The starting design was an 85-residue minibinder that laid its first helix across a DUF2493 domain-containing protein. All structures and outcomes here were computed, with a prediction rather than a laboratory measurement deciding each comparison.

Target sequence: MKLGIVGSRRRHSFEDGELIKKKILELKPSMIISGGCYLGADKFAEDFARELGIPITIFYPKLREGKKYTQEEIREAMYERNRQIAYESDHLIALVVPDRKGGTENTIGYFKRHGMGEDDLEIL

Starting binder sequence: MVIVNHDGEIYIFDFEDEDDEEVFEIWLKNEASFSPTGITFTFLDGDYSEDEKDEIRDEIFDFVENFGFSDVTVRTEEEEEEEEQ

The two are predicted to dock like this:
Amino acid sequence: MKLGIVGSRRRHSFEDGELIKKKILELKPSMIISGGCYLGADKFAEDFARELGIPITIFYPKLREGKKYTQEEIREAMYERNRQIAYESDHLIALVVPDRKGGTENTIGYFKRHGMGEDDLEIL
Amino acid sequence: MVIVNHDGEIYIFDFEDEDDEEVFEIWLKNEASFSPTGITFTFLDGDYSEDEKDEIRDEIFDFVENFGFSDVTVRTEEEEEEEEQ
């Protein structure tokens, strides 16, 4: 079972990390899927994958190094990265914020469109 | 927040929208003129003339101002010091 772990950068407390670790230990995934952000759920996913010896696949926005891009081009690459995370994941853990805004919500949207059941998505 | 160290000048970009923050980070990485360390992007001194350095700084502010970010606060280290007095 491949576990997607996404979340807002604004959720990066010790307690947030413990929530993510608890879910990893409960679900016992064969692989973790993350988006490579330096803070929040992505960082927790990388840290715990390393700590627990679980393979991790990280999706980055695909942009050519050294080329200038418009804001719109960068956003499109970020959305495609989110789509890849959602499509690769069998189960999704999302660490959200009260305003329900940002890229995490985009990934949740793609995951729901993938036809996964309600029990496959956990909002934290 | 994103911190830009441009040739010794420290600029602090505080974004309300985290997607806008990520867009700016990615754009900075692709400029090839900056080296990231966490939230800090440090200008790599190379064979740039003073005019080229000025152009790069102007591009940073043009990117932030002209692309319609929802809400961003930009401060300098000098502005932070003055407010503390």

The helix presented several acidic side chains to target arginines: E18 paired with R10, D20 with R75, E21 and E25 with R9, and E22 with R81. Binder D19 hydrogen-bonded to the backbone of target G103, while binder V23, I26 and W27 covered a hydrophobic patch around target I74 and M78.

Each round mutated the best design so far, called the parent. Residues below belong to the binder unless marked as the target's.

## Round 1

D19T/E25I/W27F/E31D was predicted to bind far more loosely than the parent and was dropped. It could not be placed confidently, so its contacts were unknown. Threonine may have failed to replace D19's bond to target G103, and isoleucine could not preserve E25's salt bridge, but neither mutation was tested alone.

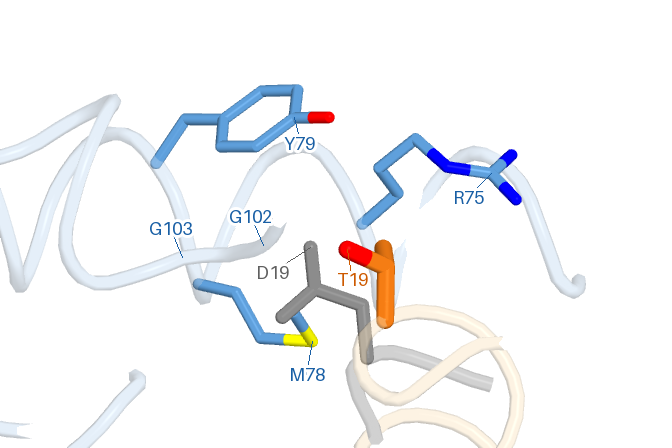
D19T near target M78, Y79 and G103, with the old side chain gray, the new one orange and target residues blue. In every panel, a dashed line is a polar contact in that particular model; the description keeps to bonds found in a majority of the models.

## Round 2

Predicted affinity after E21S/E25Q/E31M was about unchanged, and the parent stayed. Two salt bridges to target R9 gave way to a hydrogen bond from S21 and packing from Q25, while M31 still lay against target K68. The pose shifted, trading several other contacts. Those two charges apparently were replaceable by neutral polar groups.

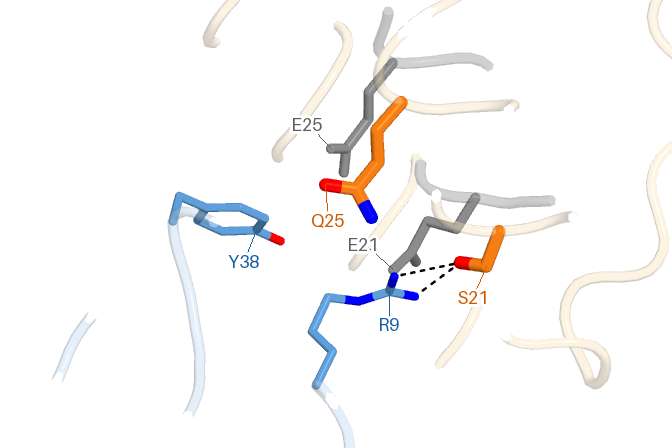
E25Q and E21S beside target R9 and Y38.

## Round 3

After E18D/I26Y/N30A, the binder was expected to hold on far more loosely than the parent, and no reliable pose emerged. I26 had nestled against target P61, I74 and M78, where a bulky tyrosine may not have fitted. Aspartate also shortened the reach of position 18, whereas N30 had only grazed the target.

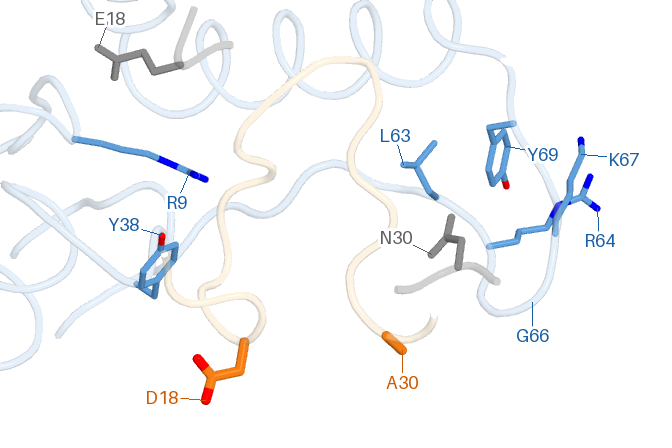
E18D and N30A overlaid on the parent's pose, with target R9, Y38, L63 and K67.

## Round 4

D19L/D20W/E22A gave a much looser predicted binder, with no dependable placement. Three carboxylates disappeared together, which had engaged the target's G103 backbone, R75 and R81, respectively. Nonpolar replacements probably left those polar groups without partners.

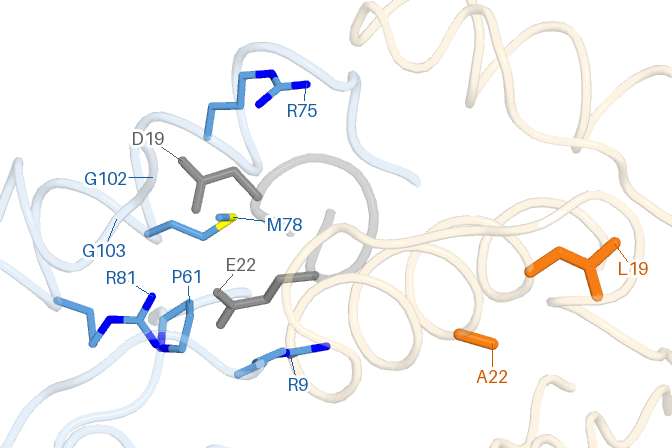
D19L and E22A overlaid on the parent's pose, with target R75, M78, R81 and G103.

## Round 5

Computed affinity after E18Y/E31D/F69E fell sharply, and the pose became uncertain. E18 had tied together target S8, R9 and R10, and tyrosine could not supply its negative charge. F69E also removed a ring that had rested on target Q71, so the cause may have been shared.

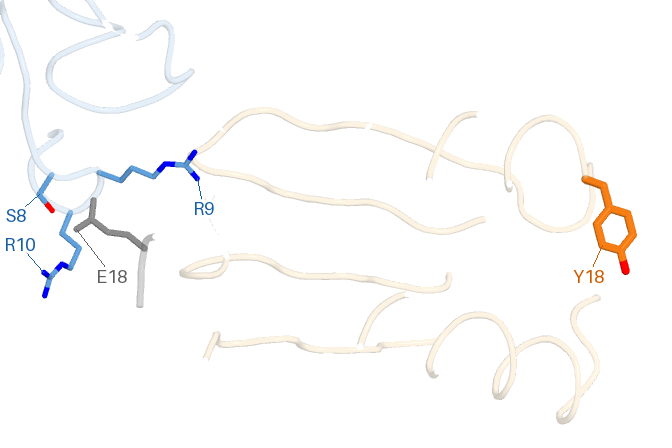
E18Y overlaid on the parent's pose, beside target S8, R9 and R10.

## Round 6

With E18K/V23A/F69R, the modelled grip was far weaker than the parent's, again without a trustworthy pose. Lysine at 18 would plausibly be repelled by target R9 and R10. Alanine also offered less surface than V23 had pressed against target Q71, I74, R75 and M78.

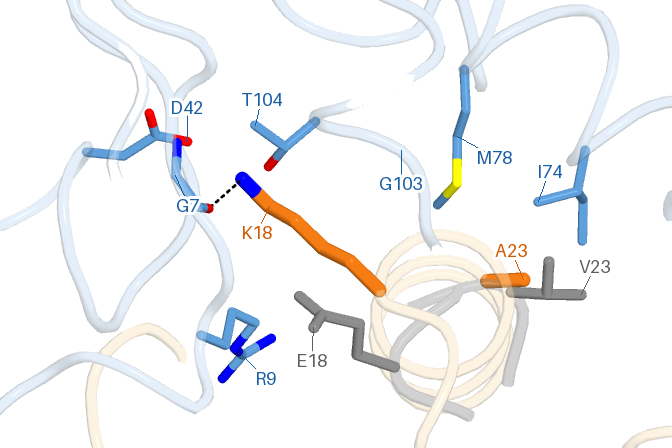
E18K and V23A with target R9, D42, I74 and M78.

## Round 7

E25I/E59D/F67V was predicted to be on par with the parent, which was retained. Salt bridges from position 25 to target R9 and from 59 to target K68 were lost, although E22 picked up a bridge to target R9, perhaps compensating. V67 kept both packing and a backbone hydrogen bond with target Q71, neither of which required a ring.

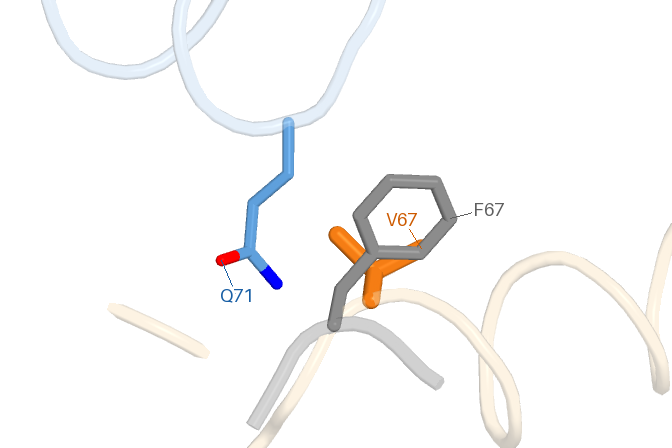
F67V beside target Q71.

## Round 8

Predicted affinity after D7R/E31Q/N66H improved, making this the new parent. None of the new side chains touched the target steadily, and position 31 lost its contact with target K68. Elsewhere, N30 gained packing against target L63 and a bond to the target's K67 backbone, while F63's backbone bonded to target Q71. The benefit may therefore have been indirect.

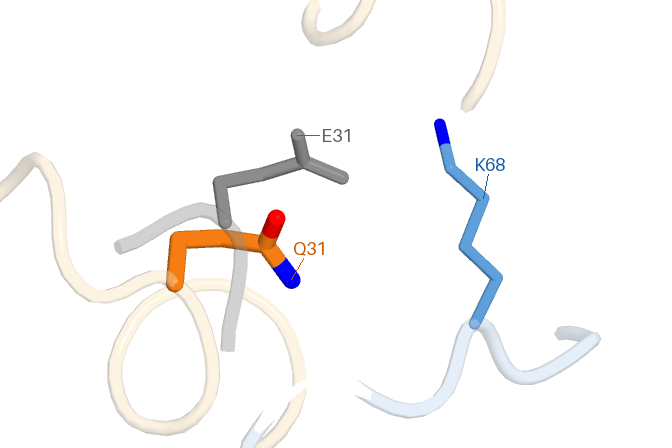
E31Q beside target K68.

## Round 9

After I39S/E59I/T73L, the binder was expected to hold less tightly than its new parent. S39 still met target Y38 and position 73 stayed off the interface, but I59 lost the salt bridge to target K68. The recently gained contacts with target L63 and Q71 also vanished, which may have mattered more, since round 7 had tolerated losing that bridge.

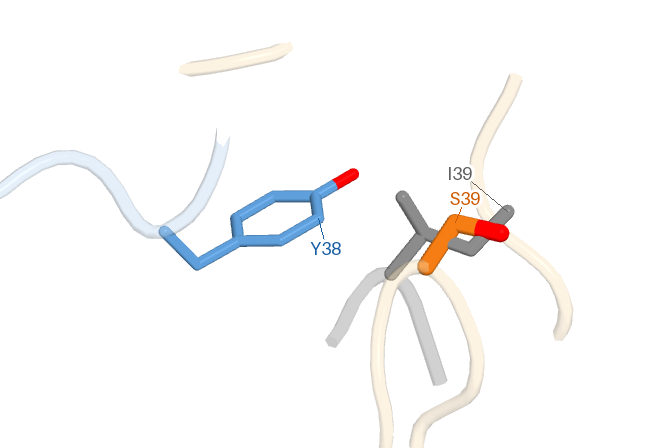
I39S beside target Y38.

## Round 10

E18D/I39S/K53L/H66N came out looser in the prediction and was discarded. D18 preserved the bonds to target S8 and R10, but exchanged packing on target R9 and R10 for a hydrogen bond to the former's backbone. S39 scarcely reached target Y38, and F63 lost its bond to target Q71. Positions 53 and 66 made no steady contacts, and no single cause stood out.

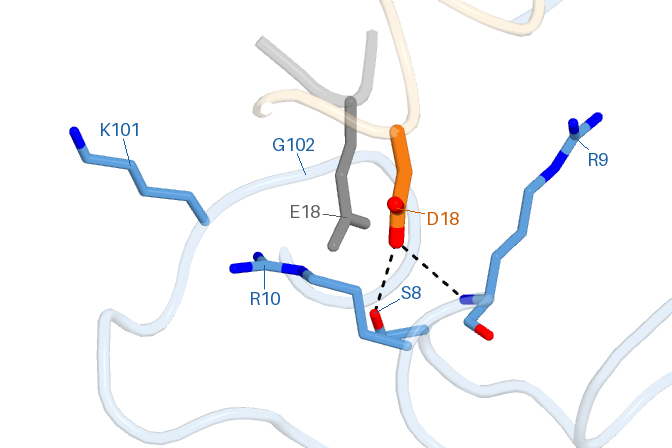
E18D among target S8, R9, R10, K101 and G102.

## Round 11

Modelled affinity after D19E/E21L/E25K was greatly reduced, leaving no reliable pose. Both acids facing target R9 were gone, as in round 2, but now one was nonpolar and the other positive. Repulsion may have contributed, as may the extra length of E19 against the target's G102 and G103.

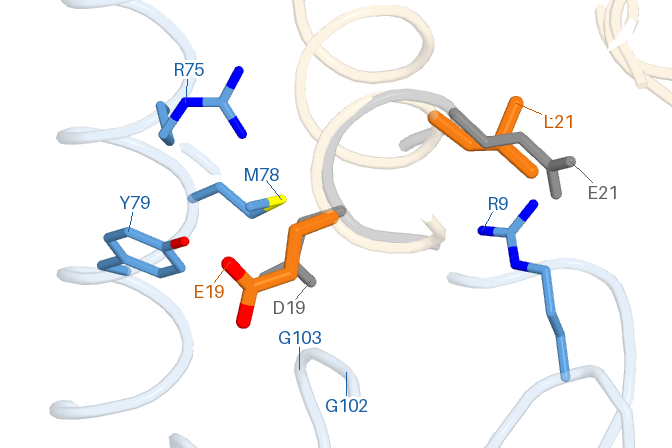
D19E and E21L overlaid on the parent's pose, with target R9, M78, G102 and G103.

## Round 12

With E22N/I39V/F69G, the predicted hold was weaker than the parent's. N22 still touched target M78 but lost the salt bridge to target R81. That was the most visible candidate cause, because V39 maintained contact with target Y38 and position 69 had no steady contact before or after.

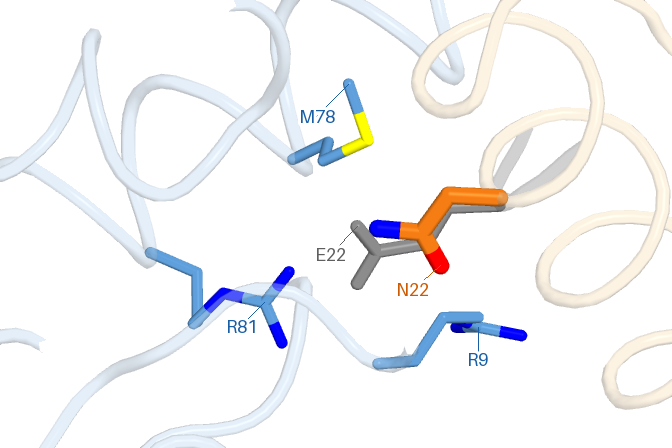
E22N near target R9, M78 and R81.

## Round 13

E9D/I12F/E21V/F63M was predicted to bind more tightly and became the parent. The pose shifted and the second strand joined the interface, with D9 forming a salt bridge to target K68 and F12's backbone bonding to target Q71. M63 lay against target Y38, whereas F63 had met target Q71 and I74. V21 replaced a salt bridge to target R9 with packing.

The new arrangement apparently outweighed the loss of E22's bridge to target R81 and E59's to target K68, though no one mutation could be credited.

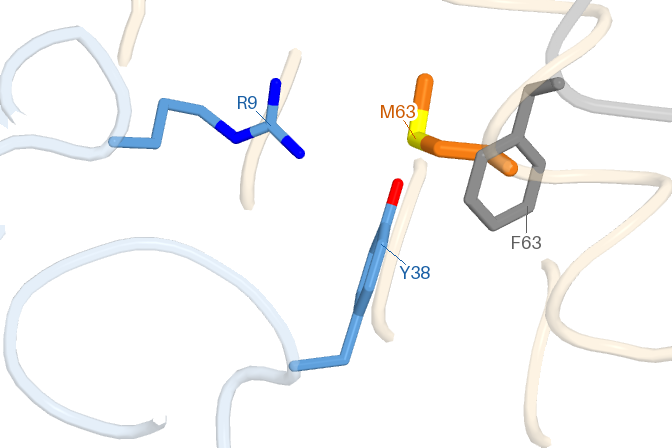
F63M near target R9 and Y38, with the old binder overlaid on the new pose.

## Round 14

Computed affinity after E18Q/S33Y/H66V was reduced, so the parent stood. Y33 and V66 preserved contacts with target E65 and Y38, respectively. Q18, however, lost the hydrogen bond to target S8 and the salt bridge to target R10. Glutamine is close to glutamate in size, which suggested that charge mattered here.

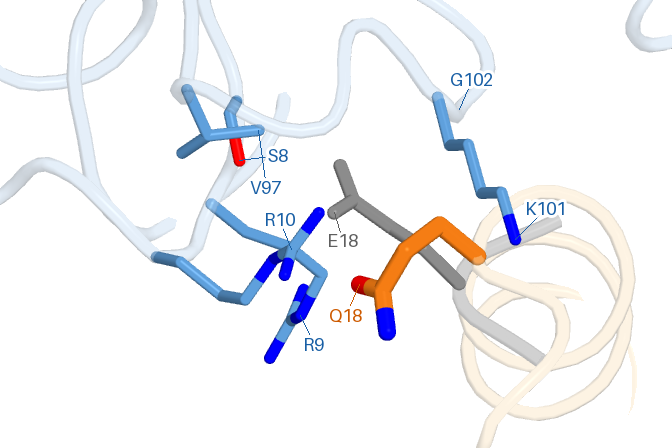
E18Q among target S8, R9, R10 and G102.

## Round 15

After D19Y/K29W/H66Y, the binder was expected to grip more loosely than the parent. W29 gained packing against target L63 and E65, and Y66 stayed on target Y38. Y19 bonded to the target's G102 backbone but gave up aspartate's hydrogen bonds to target Y79 and G103. Added aromatic surface seemingly did not repay that loss.

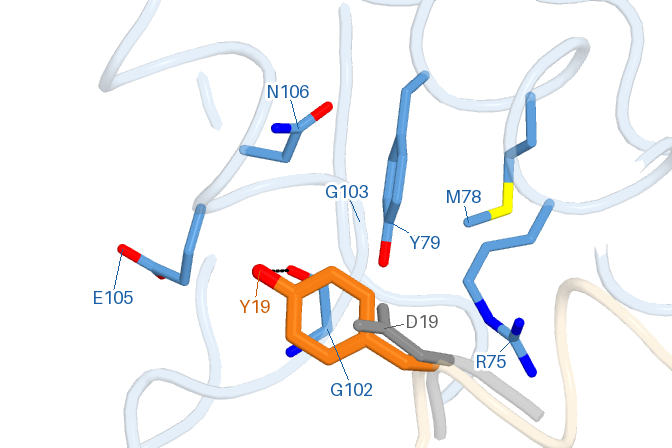
D19Y near target M78, Y79, G102 and G103.

## Round 16

W27F/K29R/G38P gave a tighter predicted binder and was kept. Where K29 had only brushed target Y60, R29 packed against it and hydrogen-bonded to the target's G36 backbone, plausibly helped by arginine's longer reach. F27 preserved the contact with target I74. P38 made no steady contact but may have stiffened its loop, and the three effects were not separated.

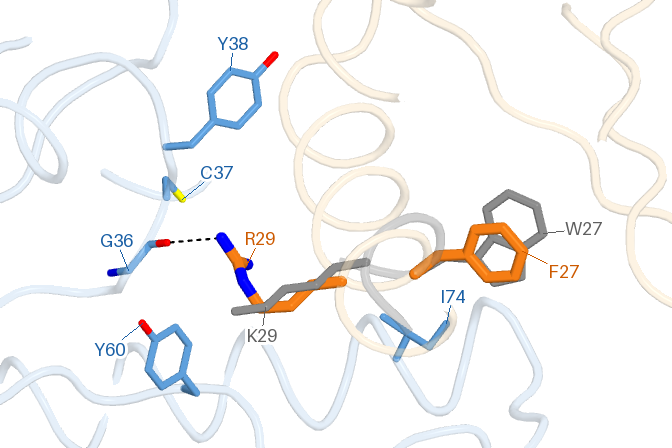
K29R and W27F with target G36, Y38, Y60 and I74.

## What the predictions favored

The best design came from round 16 and was predicted to bind far better than the start. It combined D7R/E31Q/N66H, E9D/I12F/E21V/F63M and W27F/K29R/G38P.

Final binder sequence: MVIVNHRGDIYFFDFEDEDDVEVFEIFLRNQASFSPTPITFTFLDGDYSEDEKDEIRDEIFDMVEHFGFSDVTVRTEEEEEEEEQ

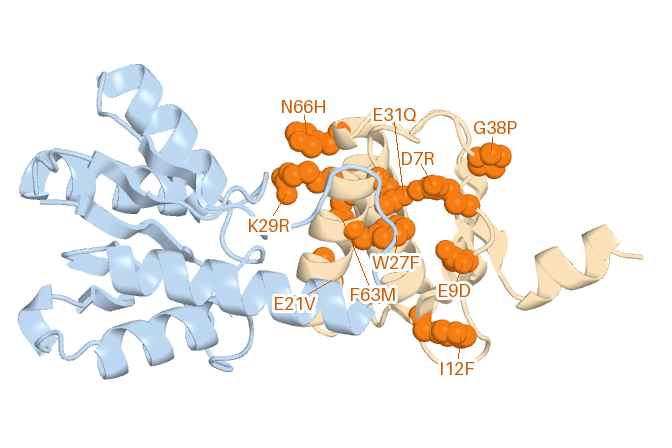
The final complex, with the target pale blue, the binder pale orange and side chains that differ from the start as orange spheres.

The predictions favored a helix with an acidic beginning: E18 for target S8 and R10, D19 for target Y79 and G103, and D20 for target R75. Beyond these, hydrophobic V23 and I26 and an aromatic residue at 27 covered the patch around target I74 and M78. Positions 21 and 25 tolerated some neutral replacements.

Predicted gains came with contacts around this core: D9 at target K68, the second strand at target Q71, R29 at target G36 and Y60, N30 at the target's K67 backbone, and M63 at target Y38.

The predictions argued against replacing E18, D19 or E22, shrinking V23, enlarging I26, or placing lysine opposite target R9 and R10. Every variant with such a mutation fared worse, although each also carried other changes.